Biochemist: The target is a bacterial 3-isopropylmalate dehydratase, possibly a single domain of it: MSISNTIVVDGKVWKFGDDINTDFMAPSFSKGMEWEQAKKTILHIHEGFTEGVAEGDVIVAGANFGCGSSRQQAPANLKMLGIGCVVAESFGRIFFRNAVAIALPVMACPGISEAFNEGDDLQLDFEKSLVKNVTQGTEMQGALMPEDLLKIVRAGGVMAVLKEEAAA

The starting binder is a nanobody: QVQLVESGGGMVQPGGSLRLSCAASGFTFSKYRMSWVRRAPGKGPEWVSSIRYDGASKLYADSVKGRFTISRDNAKNTLYLQMNSLKPEDTALYYCAKGRGYFVFDFADWGQGTQVTVSS

The two are predicted to dock like this:
Amino acid sequence: MSISNTIVVDGKVWKFGDDINTDFMAPSFSKGMEWEQAKKTILHIHEGFTEGVAEGDVIVAGANFGCGSSRQQAPANLKMLGIGCVVAESFGRIFFRNAVAIALPVMACPGISEAFNEGDDLQLDFEKSLVKNVTQGTEMQGALMPEDLLKIVRAGGVMAVLKEEAAA
Amino acid sequence: QVQLVESGGGMVQPGGSLRLSCAASGFTFSKYRMSWVRRAPGKGPEWVSSIRYDGASKLYADSVKGRFTISRDNAKNTLYLQMNSLKPEDTALYYCAKGRGYFVFDFADWGQGTQVTVSS
């Protein structure tokens, strides 16, 4: 049960570079694995990520996050790991749309890579696109989201709502 | 099965203090944000406070800042709310809530609540 439609994220930053493609998020070699095995393959280029990530943590990344082939499983895997949002210099177009569709918040924010270090505390007001680096005491403005996209994220995505109702 | 059991409510005079507890089971407590939510008579639910899985980030509604302190003991799977300088407007049923997703204000599971009544 949600009390508020306001989307606020508060988590630790896991930092990545440029051009993190969808194969890093949903590797072909992990097909058919059980989730407990498959999750260890997600973004494994970042040592310790899958063992250390907790619900609500944030990915901060450079340019073209989610580039490469379209893979619906890529943003789904990040959501299943507990990622609260991804804030990047820029995104692959298809990855961005797929993430929004499943209510994984994604936000383009030029300058984000220089503004955050690994392990910093990030707070995000998704509706105002206001990003705070709590550790360093700074703020910056990310790309504003159209109201239609905000509605999708607030609703939790169409497929996520249907799955939750079926599981009840 | 997720279970959240609140305790520590009661009647107290204005200016008094209470400490609420929430015993959690059925999930990996140390991996989830936990929150206190209250419902005053005739009103909808109101978020009170949240604490991140590691205890390092604590958030409070403006109406309780400086008076309430949230804490957690991950070794004992227990969430706490220390309520000081209580006011009649703090009268409510107080719920312990487990985060549903990744957002501060999104809750999957709730306890039955514990009643706090502040009156002279």

Where does it sit?

Structural biologist: Its CDR3 pairs backbone to backbone with the target strand at V8 and packs against the target's I7, V9 and P105. CDR2 meets the acidic target residues D10, D57 and D121, while CDR1 lies against target E55. Numbering is sequential along each chain, with no antibody scheme. Every structure and binding effect here is computed, and none is measured.

Biochemist: Call the best design so far the template, beginning with this one. What does L59Y do in CDR2?

Structural biologist: It is predicted to bind far more tightly and becomes the template. Leucine only grazes the target's D10 and Q123, whereas tyrosine hydrogen-bonds to D10, plausibly because its hydroxyl can reach the carboxylate. The pose also shifts, and binder R33 loses its salt bridge to target D10, so the gain may not be purely local.

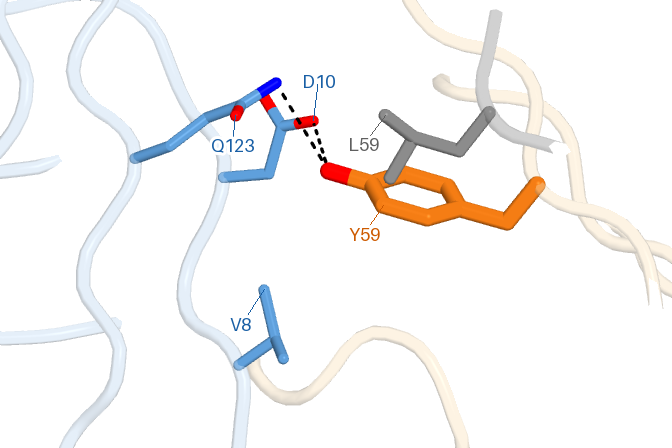
L59Y beside target V8, D10 and Q123, with the old side chain gray, the new one orange and target residues blue. In every panel, a dashed line is a polar contact in that particular model; the description keeps to bonds found in a majority of the models.

Biochemist: What about K31F+F105W, in CDR1 and CDR3?

Structural biologist: The pair is predicted to bind more weakly, so the template stays. Binder F31 keeps the backbone pairing with target E55 but loses lysine's packing on A54 and its hydrogen bonds to the E51 and V53 backbones, which a phenyl ring cannot supply. Binder position 105 trades target S4 and T6 for G156. The two swaps' effects can't be separated.

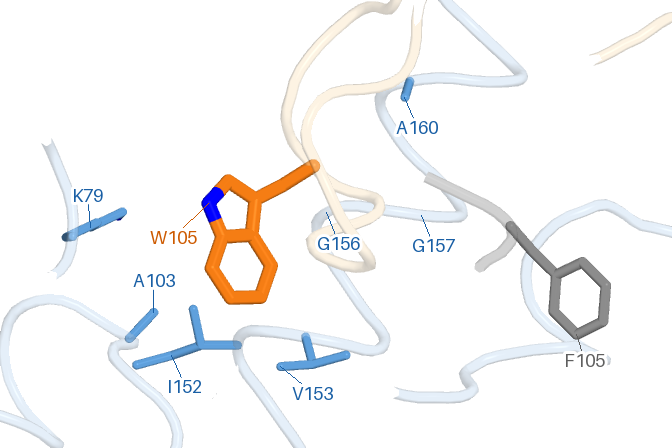
F105W near target V153, G156 and G157, with the old binder laid onto the new pose.

Biochemist: And S57K, in CDR2?

Structural biologist: That design is predicted to bind far more weakly. Serine hydrogen-bonds to target D10, and with lysine there is no reliable pose to inspect. A positive charge looks attractive beside an aspartate, but the long chain may not fit.

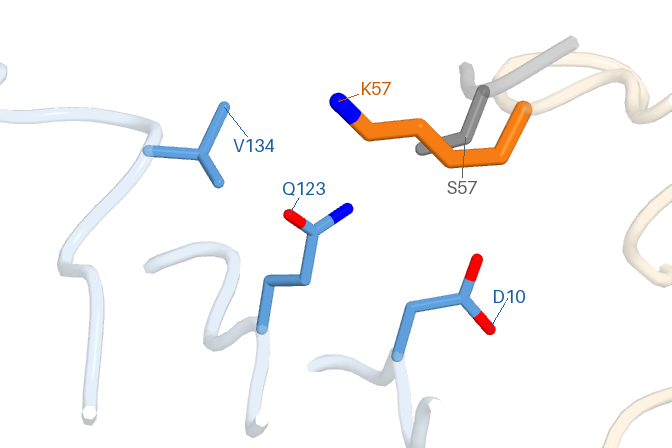
S57K with target D10, Q123 and V134.

Biochemist: How does Y59F compare with the template?

Structural biologist: It is predicted to bind more weakly, so tyrosine stays. Phenylalanine rests against target V8 and D10 but cannot hydrogen-bond to D10. Since the swap removes only the hydroxyl, that group probably contributes, although contacts elsewhere change too.

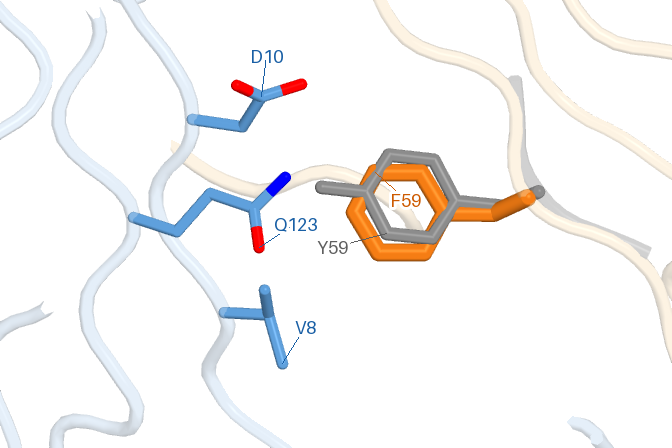
Y59F with target V8, D10 and Q123.

Biochemist: What happens with G101Y, in CDR3?

Structural biologist: The nanobody is predicted to bind more weakly. Glycine brushes target E55 and G56, while tyrosine packs against E55 and bonds to it through the backbone. But the pose moves, and the losses include a salt bridge from binder D54 to target K12. The local gain seems to come at the wider interface's expense.

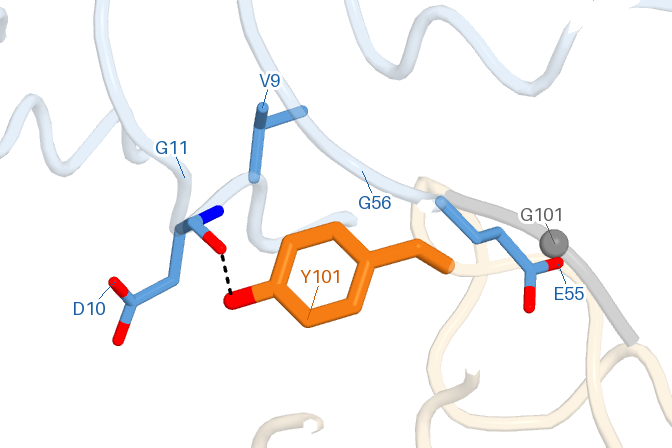
G101Y with target V9, D10, G11, E55 and G56.

Biochemist: And next door, Y102S?

Structural biologist: This design is predicted to bind more tightly and is the new template. Tyrosine lies against target K79, G84 and P105 and hydrogen-bonds to the A103 backbone. Serine still touches G84 and P105, but bonds to the backbone of G84 instead. A short polar side chain may let the loop settle more comfortably against that main chain.

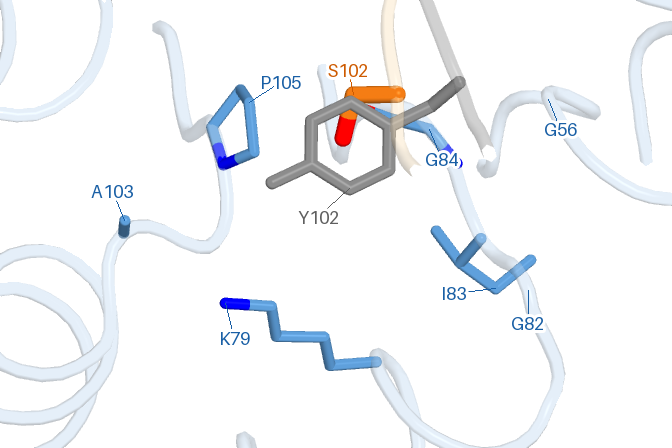
Y102S among target K79, G84, A103 and P105.

Biochemist: With serine carried forward, what does Y59V do?

Structural biologist: With valine, the design is predicted to bind far more weakly. The template's tyrosine now hydrogen-bonds to both D10 and Q123 on the target. Valine has neither the reach nor a polar group for that, a likely explanation, though its pose is too uncertain to check.

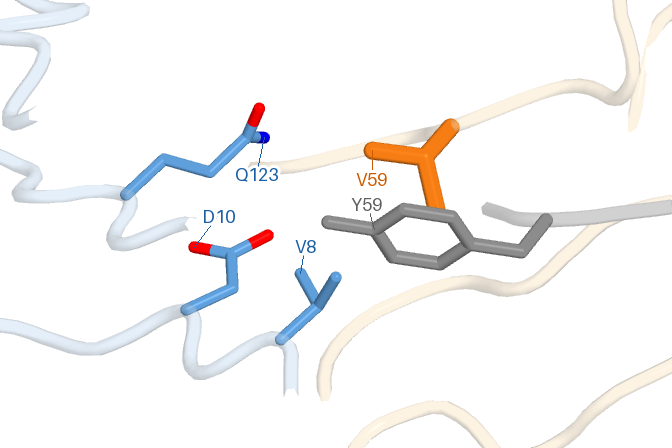
Y59V with target V8, D10 and Q123.

Biochemist: How about G99N, in CDR3?

Structural biologist: It is predicted to bind much more weakly. Glycine only skims target E55, and asparagine finds no lasting partner. Some contacts appear elsewhere, but binder K31 loses its packing on target A54, and binder S102 on target P105. Perhaps a side chain here disturbs the loop; the contacts alone don't explain so large a drop.

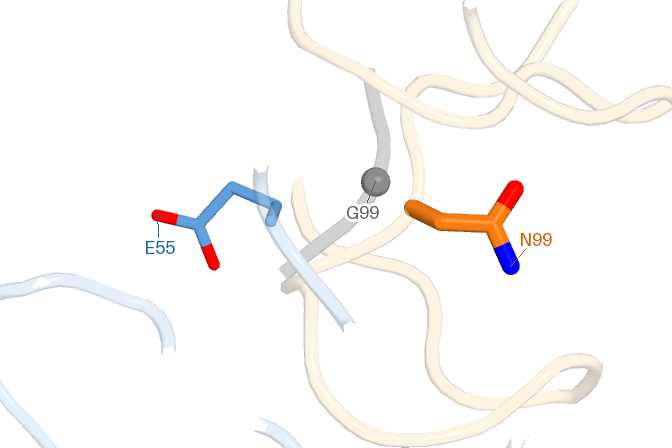
G99N near target E55.

Biochemist: What does G101A give?

Structural biologist: A design that is predicted to bind far more weakly. The template glycine's backbone hydrogen bond to target E55 gives way to alanine packing against target G82. The pose shifts, separating binder P45 from target E165 and binder F107 from target V161. With tyrosine also unfavorable here, I infer that the loop depends on glycine's small size or backbone freedom.

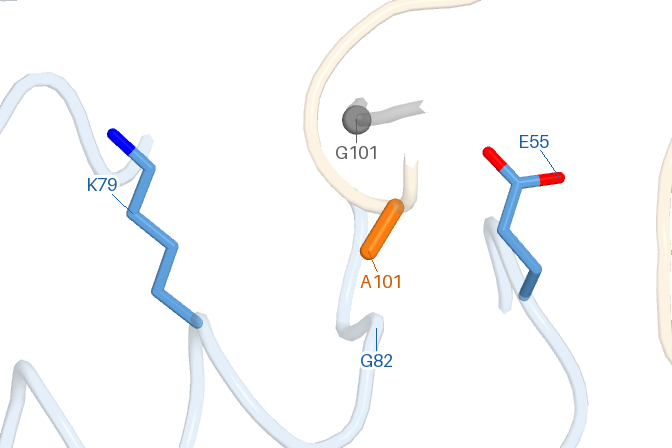
G101A with target E55, K79 and G82.

Biochemist: Back in CDR2, what about Y53I?

Structural biologist: That one is predicted to bind much more weakly. Tyrosine covers target A54 and D57 and hydrogen-bonds to D57. The isoleucine design cannot be placed with confidence, so the cause is unclear, though a branched, nonpolar side chain may sit poorly beside that aspartate.

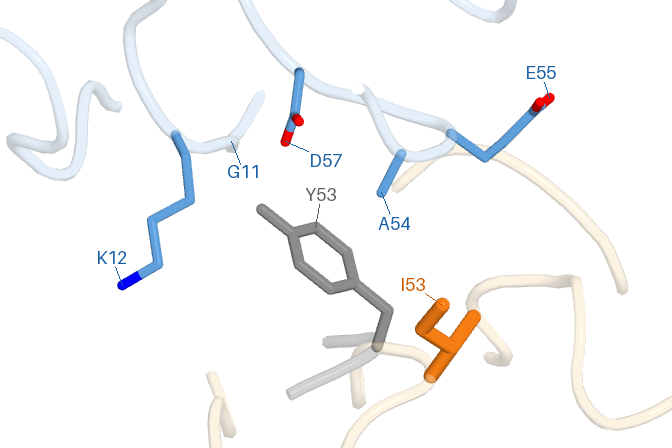
Y53I with target A54, E55 and D57.

Biochemist: And G99Y?

Structural biologist: It too is predicted to bind far more weakly, and yields no trustworthy pose. Glycine hardly touches target E55, yet both asparagine and tyrosine are costly replacements. That suggests its role lies in shaping CDR3.

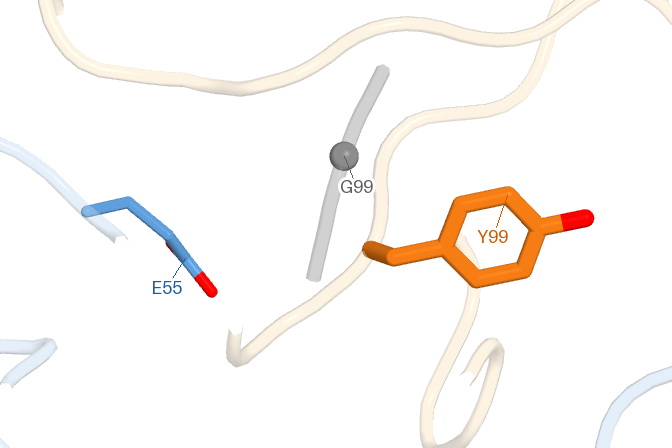
G99Y near target E55.

Biochemist: What follows from R52H, in CDR2?

Structural biologist: The histidine design is predicted to bind far more weakly. Arginine lies against target D10 and G11 and forms salt bridges with D10 and D121. Histidine is shorter and mostly neutral, so it probably cannot span those acids, but there is no dependable structure to show it.

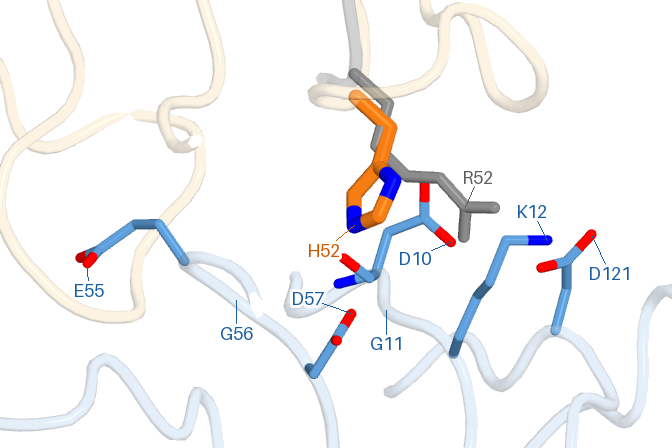
R52H with target D10, G11 and D121.

Biochemist: How does K31F+S57N fare?

Structural biologist: The combination is predicted to bind much more weakly. Binder F31 retains contact with target A54 and E55 but loses the hydrogen bond to the E51 backbone. Binder N57 keeps the bond that serine makes to target D10 and adds packing there. Such modest changes don't account for the size of the loss, and neither swap appears alone.

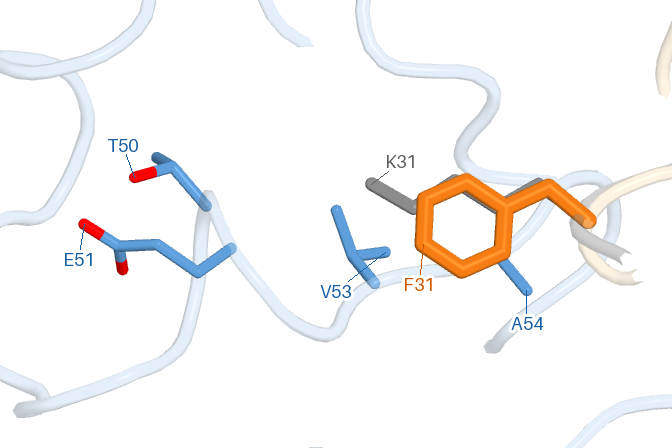
K31F with target T50, E51, V53 and A54.

Biochemist: What about Y32W+F105G, in CDR1 and CDR3?

Structural biologist: This design is predicted to bind more tightly, and both swaps enter the template. Tryptophan rests on target E55, as tyrosine does. Binder position 105 gives up packing against target I3, T6 and V158 for backbone pairing with T6. In the binder framework, W47 now meets target T6, and P45 moves from target E165 to V158 and V161, while binder D54 loses its salt bridge to target K12. Removing the phenyl ring may allow a closer approach, but neither swap can take the credit alone.

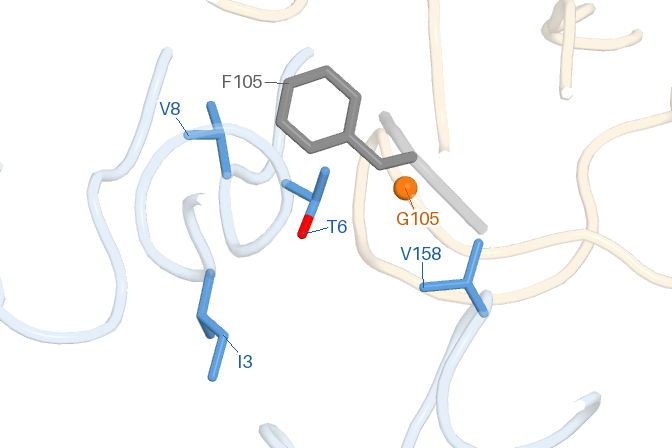
F105G with target I3, T6, V8 and V158.

Biochemist: On that template, what does A56K do in CDR2?

Structural biologist: Predicted binding is essentially unchanged, so alanine stays. It has no steady partner, whereas lysine forms a salt bridge with target D121. Binder R52 already engages that acid, and the cost of ordering and desolvating a lysine may cancel the extra attraction.

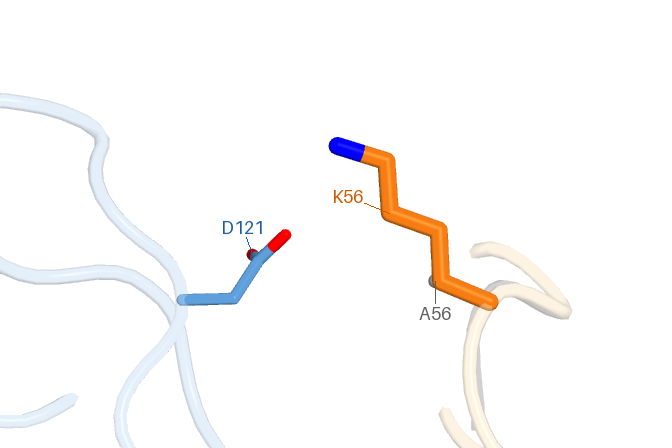
A56K near target D121.

Biochemist: And Y53N?

Structural biologist: It is predicted to bind about as tightly as the template, which is kept. Asparagine just brushes target A54, giving up tyrosine's packing and its hydrogen bond to target D57. Those contacts therefore look dispensable on this template. Isoleucine's penalty may reflect its own shape or chemistry more than the missing tyrosine.

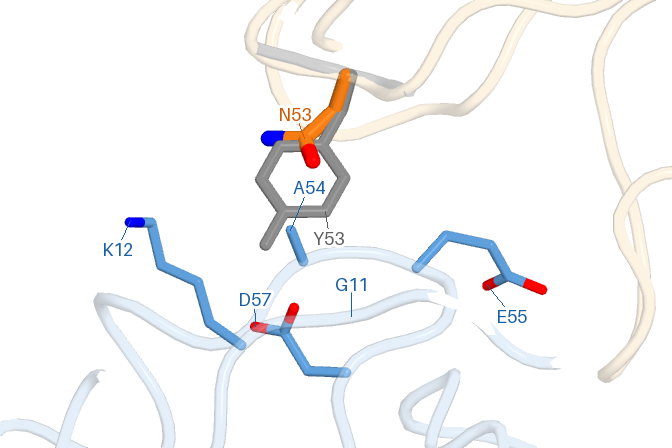
Y53N with target A54, E55 and D57.

Biochemist: Which design comes out best overall?

Structural biologist: The one carrying Y32W+L59Y+Y102S+F105G, which is predicted to bind far more tightly than the start and has a confidently modelled interface: QVQLVESGGGMVQPGGSLRLSCAASGFTFSKWRMSWVRRAPGKGPEWVSSIRYDGASKYYADSVKGRFTISRDNAKNTLYLQMNSLKPEDTALYYCAKGRGSFVGDFADWGQGTQVTVSS

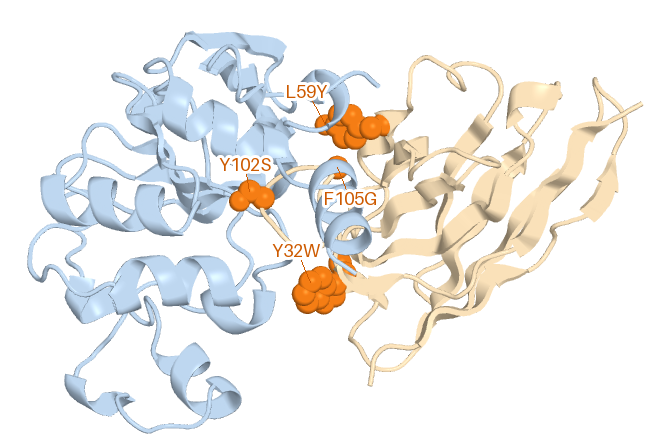
The final complex, with the target pale blue, the binder pale orange and side chains that differ from the start as orange spheres.

Biochemist: So what does this target want from a binder?

Structural biologist: The predictions favor well-placed polar groups around target D10: a long cation at binder 52 that also reaches target D121, a small hydroxyl at binder 57, and tyrosine at binder 59. Shorter or hydroxyl-free replacements at 59 are disfavored, as are histidine at 52 and lysine at 57.

In CDR3, they favor glycine at 99 and 101, serine at 102, and backbone pairing of binder V104 and G105 with target V8 and T6. Binder F103 sits among the target's nonpolar I7, V9, F126 and V153, while binder P45, F107 and W110 gather around target V161, though no swap tests those four.

In CDR1, the favored design keeps K31, which bonds to the target backbone, and has W32, supported only together with G105. Binder 53 tolerates tyrosine or asparagine, but isoleucine is best avoided. Finally, avoid adding side chains merely to make contacts: a salt bridge from binder 56 leaves predicted binding about level, and every tested replacement of binder G99 or G101 weakens it.